Antibody Fv variants against a Helicina cadherin domain-containing protein

Target, a cadherin domain-containing protein from Helicina (possibly a single domain of it): MATPANIGVNNHKNVLTFDRTSSDLKDLKDRNFSFTIVDAGDGQSQAEFQIADNNGQVLRKNVSKPFPAGAIQKKSAKLTKDAYVVEVKKQSNITLDDYF

Starting antibody Fv: VH: DVQLQESGPSLVKPSQTLSLTCSVTGDSINEGFWSWIRKFPGNRLEYMGFVFYNGLTNYNPSLKSRISITRDTSKNQYYLDLNSVTTEDTATYYCANLQKGYWGQGTLVTVSA VL: DIVLTQSPATLSVTPGNSVSLSCRASQSVEQFLHWYQQKSHESPRLLIKYGIYRLSGIPSRFSGSGSGTDFTLSINSVETEDFGMYFCQQDLSRPVTFGGGTKLEIK

This is the structural model for those sequences.
């Protein structure tokens, strides 16, 4: 059964970090992690995060609060030893903590 | 515009293998989760399983080892094989990507002697 | 498996009146509960994601509420094109499961 991921927010660096130190996550590869911005209606978007194992079973799942379409965009993502790190591009009036 | 279209036989005999194809246009199956879902007479929906873009699969335990979902990325198609069918497998079969909200039109498959 | 129980099984309504459809989960699905409409001879259409967020193109008379185990789909002032089946679906826990549906029919 999937559970929420531990999420770190760095507003100054425009970075979201998703903890992967648990034993069920530590051996996974970059392709097991996804961060997707999806349509939420009314000119808004949401960000959905998911970790799945090599069999496709969902291990962790989160969704953000809605934000204005275009206000937060995925710039890059990489897997580190302890976290999946997503860099975003955001409008200057956006505080990531309000949505994550 | 994205379209998913199921194709295959509408009639299958008991004990045979049900084989269906989902053809996807307007998006690539090289990303995301590509599913099969069926609707029984009486409107009960059952999620059957998915193939992930890298070939990994997850199947509903209710189907045990009878199910296989595969893909051919060069044709942008994915497939359902359901072995040893019985009349209880009579249903409308849909291909779908639930995260993106894509559904095929559905194809009725009747299992009958 | 997470069981989704929808009630009522059938709901008869005169156009213009409002209705509420219930979906109860056997264990918390958090916000990962989604609502579909399926009319006769059509594919399911996604109405509401994450319990409360109406998709683009869905009329404003549809709204969703709830989280955890208790969810409601509300239709304000039902129109004739709204009759059909309504399903809830969860994707927090595998396997993905659907509710048994509520049939919305003309009174």

The site lies mostly on the target's strands. It includes a patch formed by Gln46, Glu48, Lys61, Asn62 and Val63, a stretch from Phe33 to Gly41 that carries the acidic Asp39, a loop from Asp53 to Val58, and the helical residue Arg31. Binder residues are marked VH or VL and are numbered sequentially along each chain, not by an antibody scheme. All structures and changes in binding described here are predictions rather than measurements. Each variant is compared with the template, the best design up to that point.

VL F32H replaces a CDR-L1 phenylalanine that rests against target Lys61, Asn62 and Val63. The variant is expected to be a weaker binder than the starting design. No reliable pose is obtained, so its contacts cannot be read, but the smaller, more polar ring may be a poor match for the valine and the aliphatic part of the lysine.

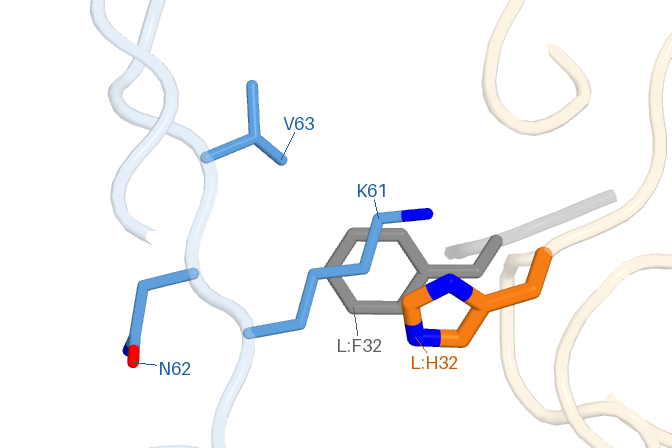
VL F32H beside target Lys61, Asn62 and Val63, with the old side chain in gray, the new one in orange and target residues in blue. Throughout, dashed lines are the polar contacts of just the one model drawn; only those that persist from model to model count as bonds in the text.

VH F52N changes a CDR-H2 phenylalanine that only grazes target Arg31. This variant is expected to be a stronger binder, and it becomes the template. The asparagine is just as marginally in contact with Arg31, so the contacts do not explain the gain. Possibly a small polar group suits this spot better than a large hydrophobic ring with little target surface to cover.

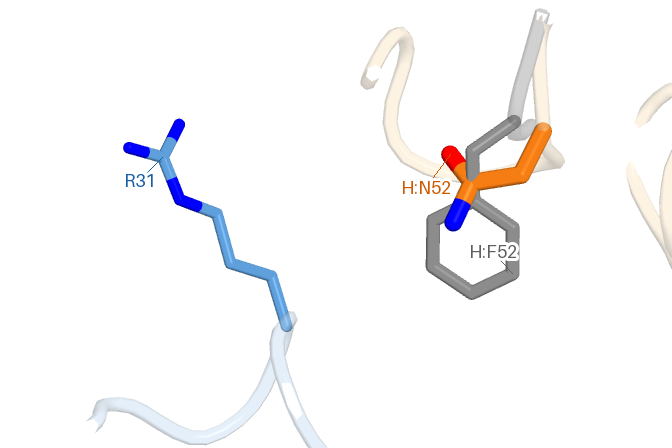
VH F52N near target Arg31, with the old binder laid onto the new pose.

In CDR-L2, VL Y50L replaces a tyrosine that lies against target Gln46 and Val63 and hydrogen-bonds to Glu48. A weaker binder is expected, and the tyrosine stays. Leucine keeps only the Val63 contact, and VL Phe32 loses touch with target Asn62. A new salt bridge from VL Lys49 to target Glu48 apparently does not make up for the lost packing and hydrogen bond.

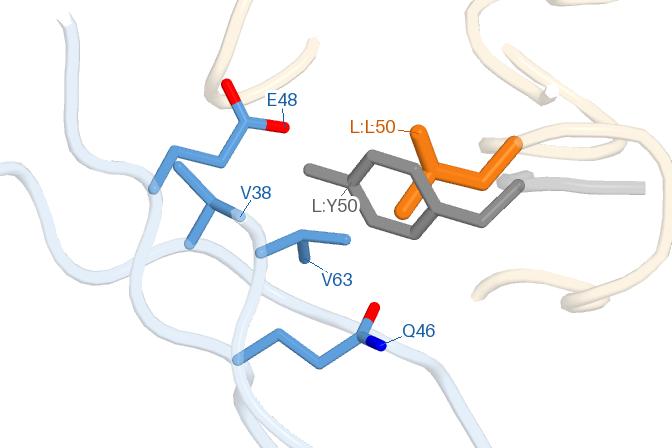
VL Y50L with target Val38, Gln46, Glu48 and Val63.

VL F32L puts an aliphatic side chain in place of the ring that covers target Lys61, Asn62 and Val63. The result is expected to be a much weaker binder. The complex cannot be modelled with confidence, which leaves the cause uncertain, though the outcome suggests that hydrophobicity alone is not enough here.

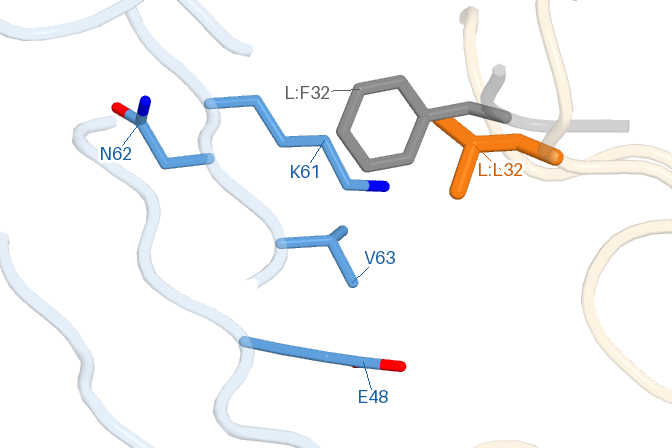
VL F32L with target Glu48, Lys61, Asn62 and Val63.

VL R54Q removes the charge from a CDR-L2 residue that scarcely reaches target Ala40 and Gly41. Binding is expected to be about the same, and the template is kept. Glutamine sits at the same fringe, where neither side chain seems to contribute much.

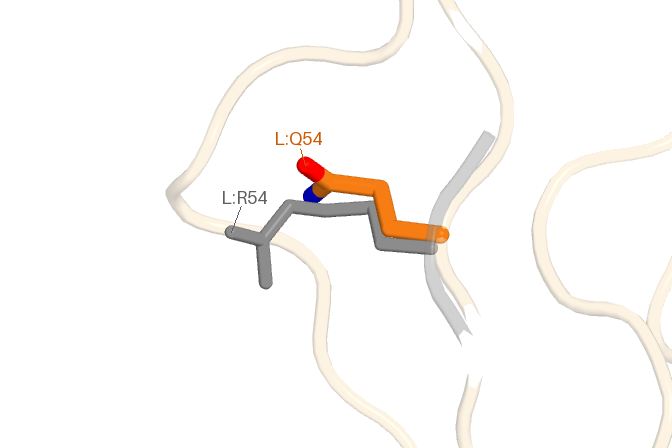
VL R54Q, with no target residue close enough to be drawn.

Its neighbour is changed in VL L55R, where the original leucine leans on target Asp39. The variant is expected to be a stronger binder and is carried forward. Arginine forms a salt bridge with Asp39, and giving that carboxylate a positive partner in place of a nonpolar one is the likely benefit.

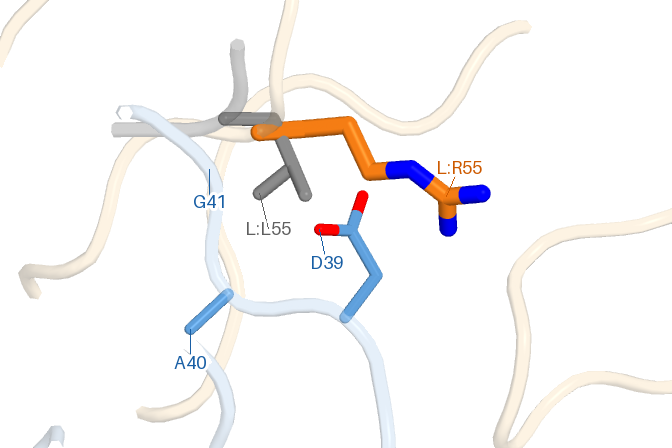
VL L55R with target Asp39, Ala40 and Gly41.

VL R94Y replaces a CDR-L3 arginine that hydrogen-bonds to target Gln50 and the backbone of Gly56, lies along Gly56, Gln57 and Val58, and bonds to Gln57 through its own backbone. A stronger binder is expected, so the substitution joins the template. Tyrosine retains just the backbone bond to Gln57 and the packing against Val58. These reduced contacts do not account for the gain, although a ring may cost less to immobilize and desolvate than a long, charged chain.

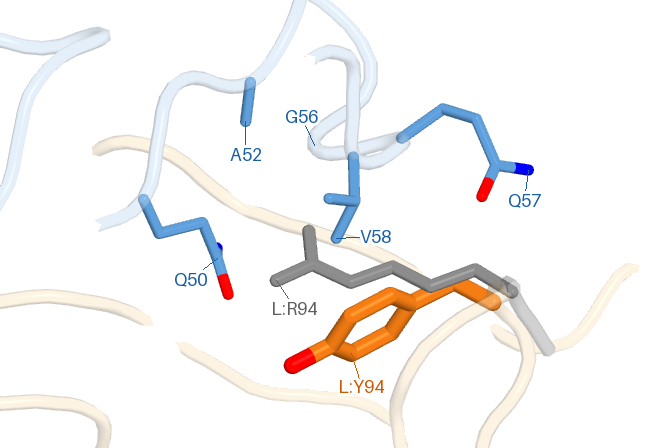
VL R94Y with target Gln50, Gly56, Gln57 and Val58.

VL Y50H exchanges the tyrosine that contacts target Gln46, Glu48 and Val63 and hydrogen-bonds to Glu48. This variant is expected to be a comparable binder, and the template keeps tyrosine. Histidine hydrogen-bonds to both Gln46 and Glu48 while resting on Glu48 and Val63. Unlike leucine, it offers a flat ring with polar groups, which is probably why it can stand in.

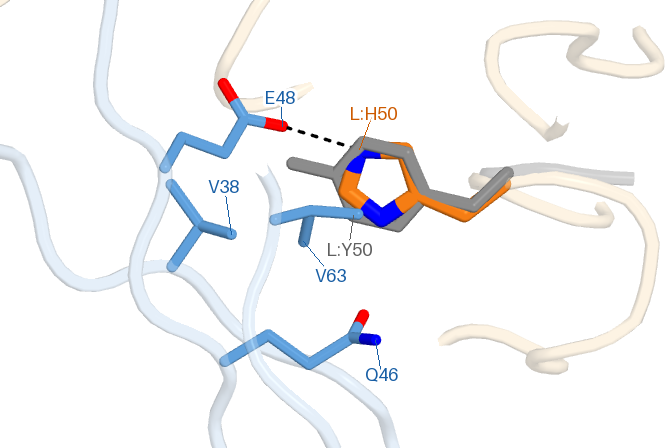
VL Y50H with target Val38, Gln46, Glu48 and Val63.

VL F32A cuts the side chain lying on target Lys61, Asn62 and Val63 back to a methyl group. It is expected to give a much weaker binder. Alanine makes no stable target contact, VL Gln31 comes away from target Val63, and VL Tyr50 from target Gln46. New contacts from VL Lys49 to target Glu48 and from VL Leu92 to target Met1 do not compensate. The ring appears to steady its neighbours as well as supply its own packing.

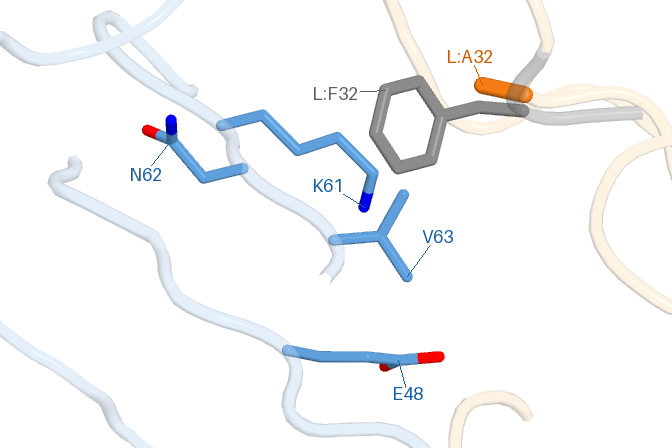
VL F32A with target Glu48, Lys61, Asn62 and Val63.

In CDR-H3, VH K100F replaces a lysine that only brushes target Thr36 and Val38. Predicted binding is essentially unchanged, and the substitution is not kept. Phenylalanine does settle against both residues, but the added contact seems to be worth little, or is offset by the loss of the lysine.

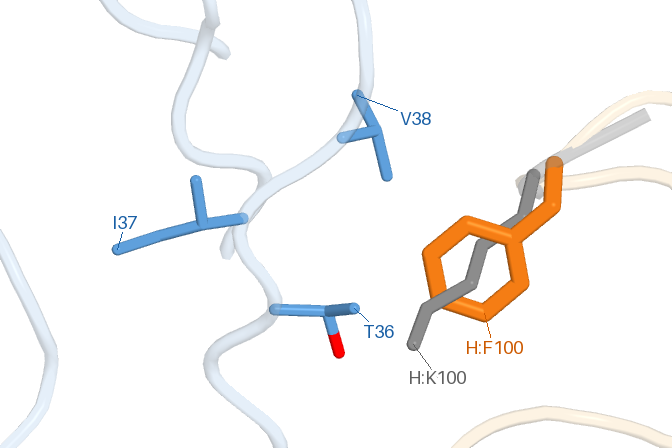
VH K100F with target Thr36, Ile37 and Val38.

VH Q99T shortens a glutamine that touches target Thr36 and hydrogen-bonds to both Thr36 and Glu48. The variant is expected to bind about as well as the template, which stays as it is. Threonine keeps the packing against Thr36 but neither hydrogen bond. Those bonds may bring little net benefit over bonds to water.

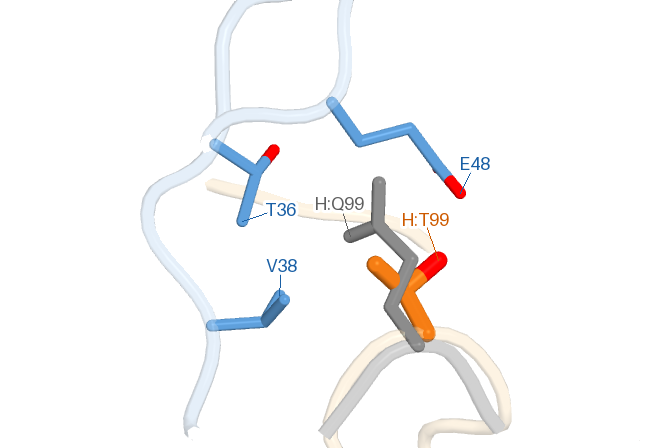
VH Q99T with target Thr36, Val38 and Glu48.

VL F32D places a carboxylate where the phenyl ring meets target Lys61, Asn62 and Val63. A much weaker binder is expected. Aspartate contacts Lys61 and forms a salt bridge with it, but leaves Asn62 and Val63. As with alanine, VL Gln31 loses target Val63 and VL Tyr50 loses target Gln46, while VL Lys49 pairs with target Glu48. Charge pairing seems unable to replace the broad surface of the ring.

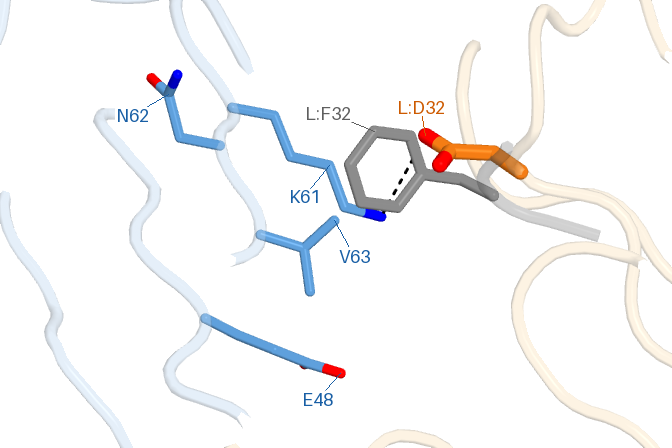
VL F32D with target Glu48, Lys61, Asn62 and Val63.

VL Y50D brings an acid to the position where tyrosine covers target Gln46, Glu48 and Val63 and hydrogen-bonds to Glu48. The variant is expected to be a far weaker binder. Aspartate loses those interactions and puts its negative charge near Glu48, and VL Phe32 parts from target Asn62 and Val63. VL Gln31 also loses Val63. Repulsion probably compounds the missing ring and unsettles the whole patch.

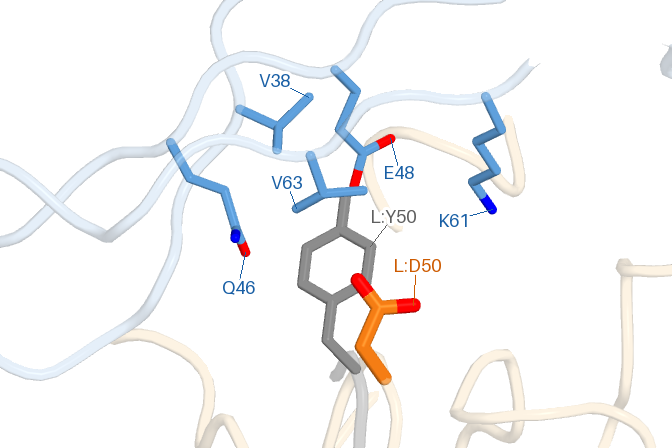
VL Y50D with target Gln46, Glu48, Lys61 and Val63.

VL D91S neutralizes a CDR-L3 aspartate that holds target Lys61 by a salt bridge and a backbone hydrogen bond, but also sits near the like-charged Glu48. It is expected to make a weaker binder. Serine keeps only the backbone bond, and VL Leu92 no longer touches target Lys61. The salt bridge apparently matters more than relief from the nearby negative charge.

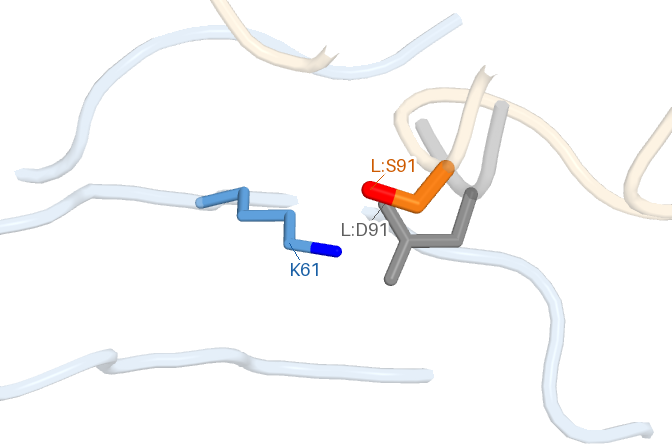
VL D91S with target Lys61.

VH L56N swaps a CDR-H2 leucine, in contact with target Arg31, Asn54 and Gly56, for a polar residue of similar size. This variant is expected to be a weaker binder. Asparagine reaches only Arg31, and VH Asn58 loses its contact with target Gly56, although VH Gln99 gains packing against target Glu48. The leucine's nonpolar surface probably helps seat CDR-H2 against the target loop.

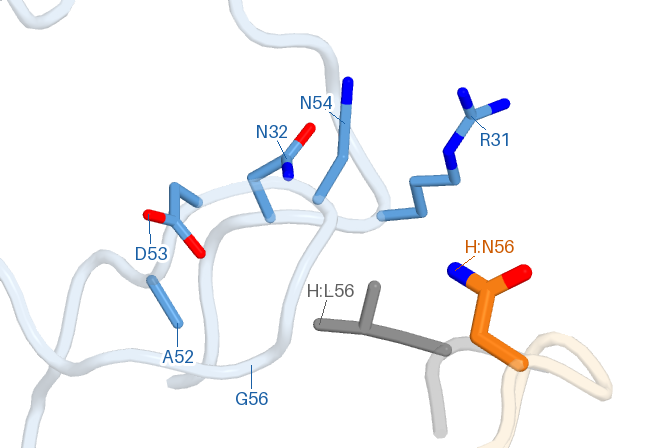
VH L56N with target Arg31, Asn54 and Gly56.

The best design overall carries VH F52N and VL L55R/R94Y: VH: DVQLQESGPSLVKPSQTLSLTCSVTGDSINEGFWSWIRKFPGNRLEYMGFVNYNGLTNYNPSLKSRISITRDTSKNQYYLDLNSVTTEDTATYYCANLQKGYWGQGTLVTVSA VL: DIVLTQSPATLSVTPGNSVSLSCRASQSVEQFLHWYQQKSHESPRLLIKYGIYRRSGIPSRFSGSGSGTDFTLSINSVETEDFGMYFCQQDLSYPVTFGGGTKLEIK

It is expected to be a much stronger binder than the starting Fv, and its interface is predicted with confidence. In this model VH Asn52 hydrogen-bonds to the backbone of target Arg31, something a phenylalanine side chain cannot do. VL Arg55 bonds to the backbone of target Asp39 and rests on Ala40, so the salt bridge seen earlier may not be its only way of engaging.

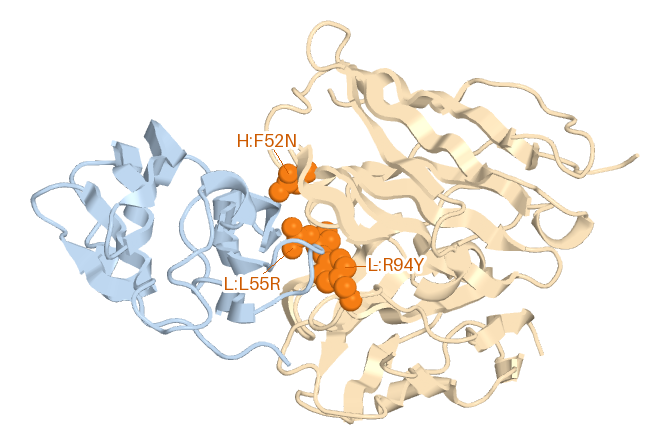
The whole final complex, with the target in pale blue, the binder in pale orange and the side chains that differ from the start as orange spheres.

The predictions favor a binder anchored on the target patch around Glu48, Lys61 and Val63. They call for phenylalanine at VL 32, a ring able to hydrogen-bond to target Glu48 at VL 50 (tyrosine or histidine), and an aspartate at VL 91 to pair with target Lys61. Around that core, they favor leucine at VH 56 and tyrosine at VL 94 against the target's Asp53 to Val58 loop, arginine at VL 55 beside target Asp39, and a small polar asparagine at VH 52. VL 54, VH 99 and VH 100 each tolerate the one substitution tried, without predicted gain. The changes to avoid are replacing the phenyl ring at VL 32, putting leucine or especially an acid at VL 50, removing the charge at VL 91, and trading the leucine at VH 56 for a polar amide.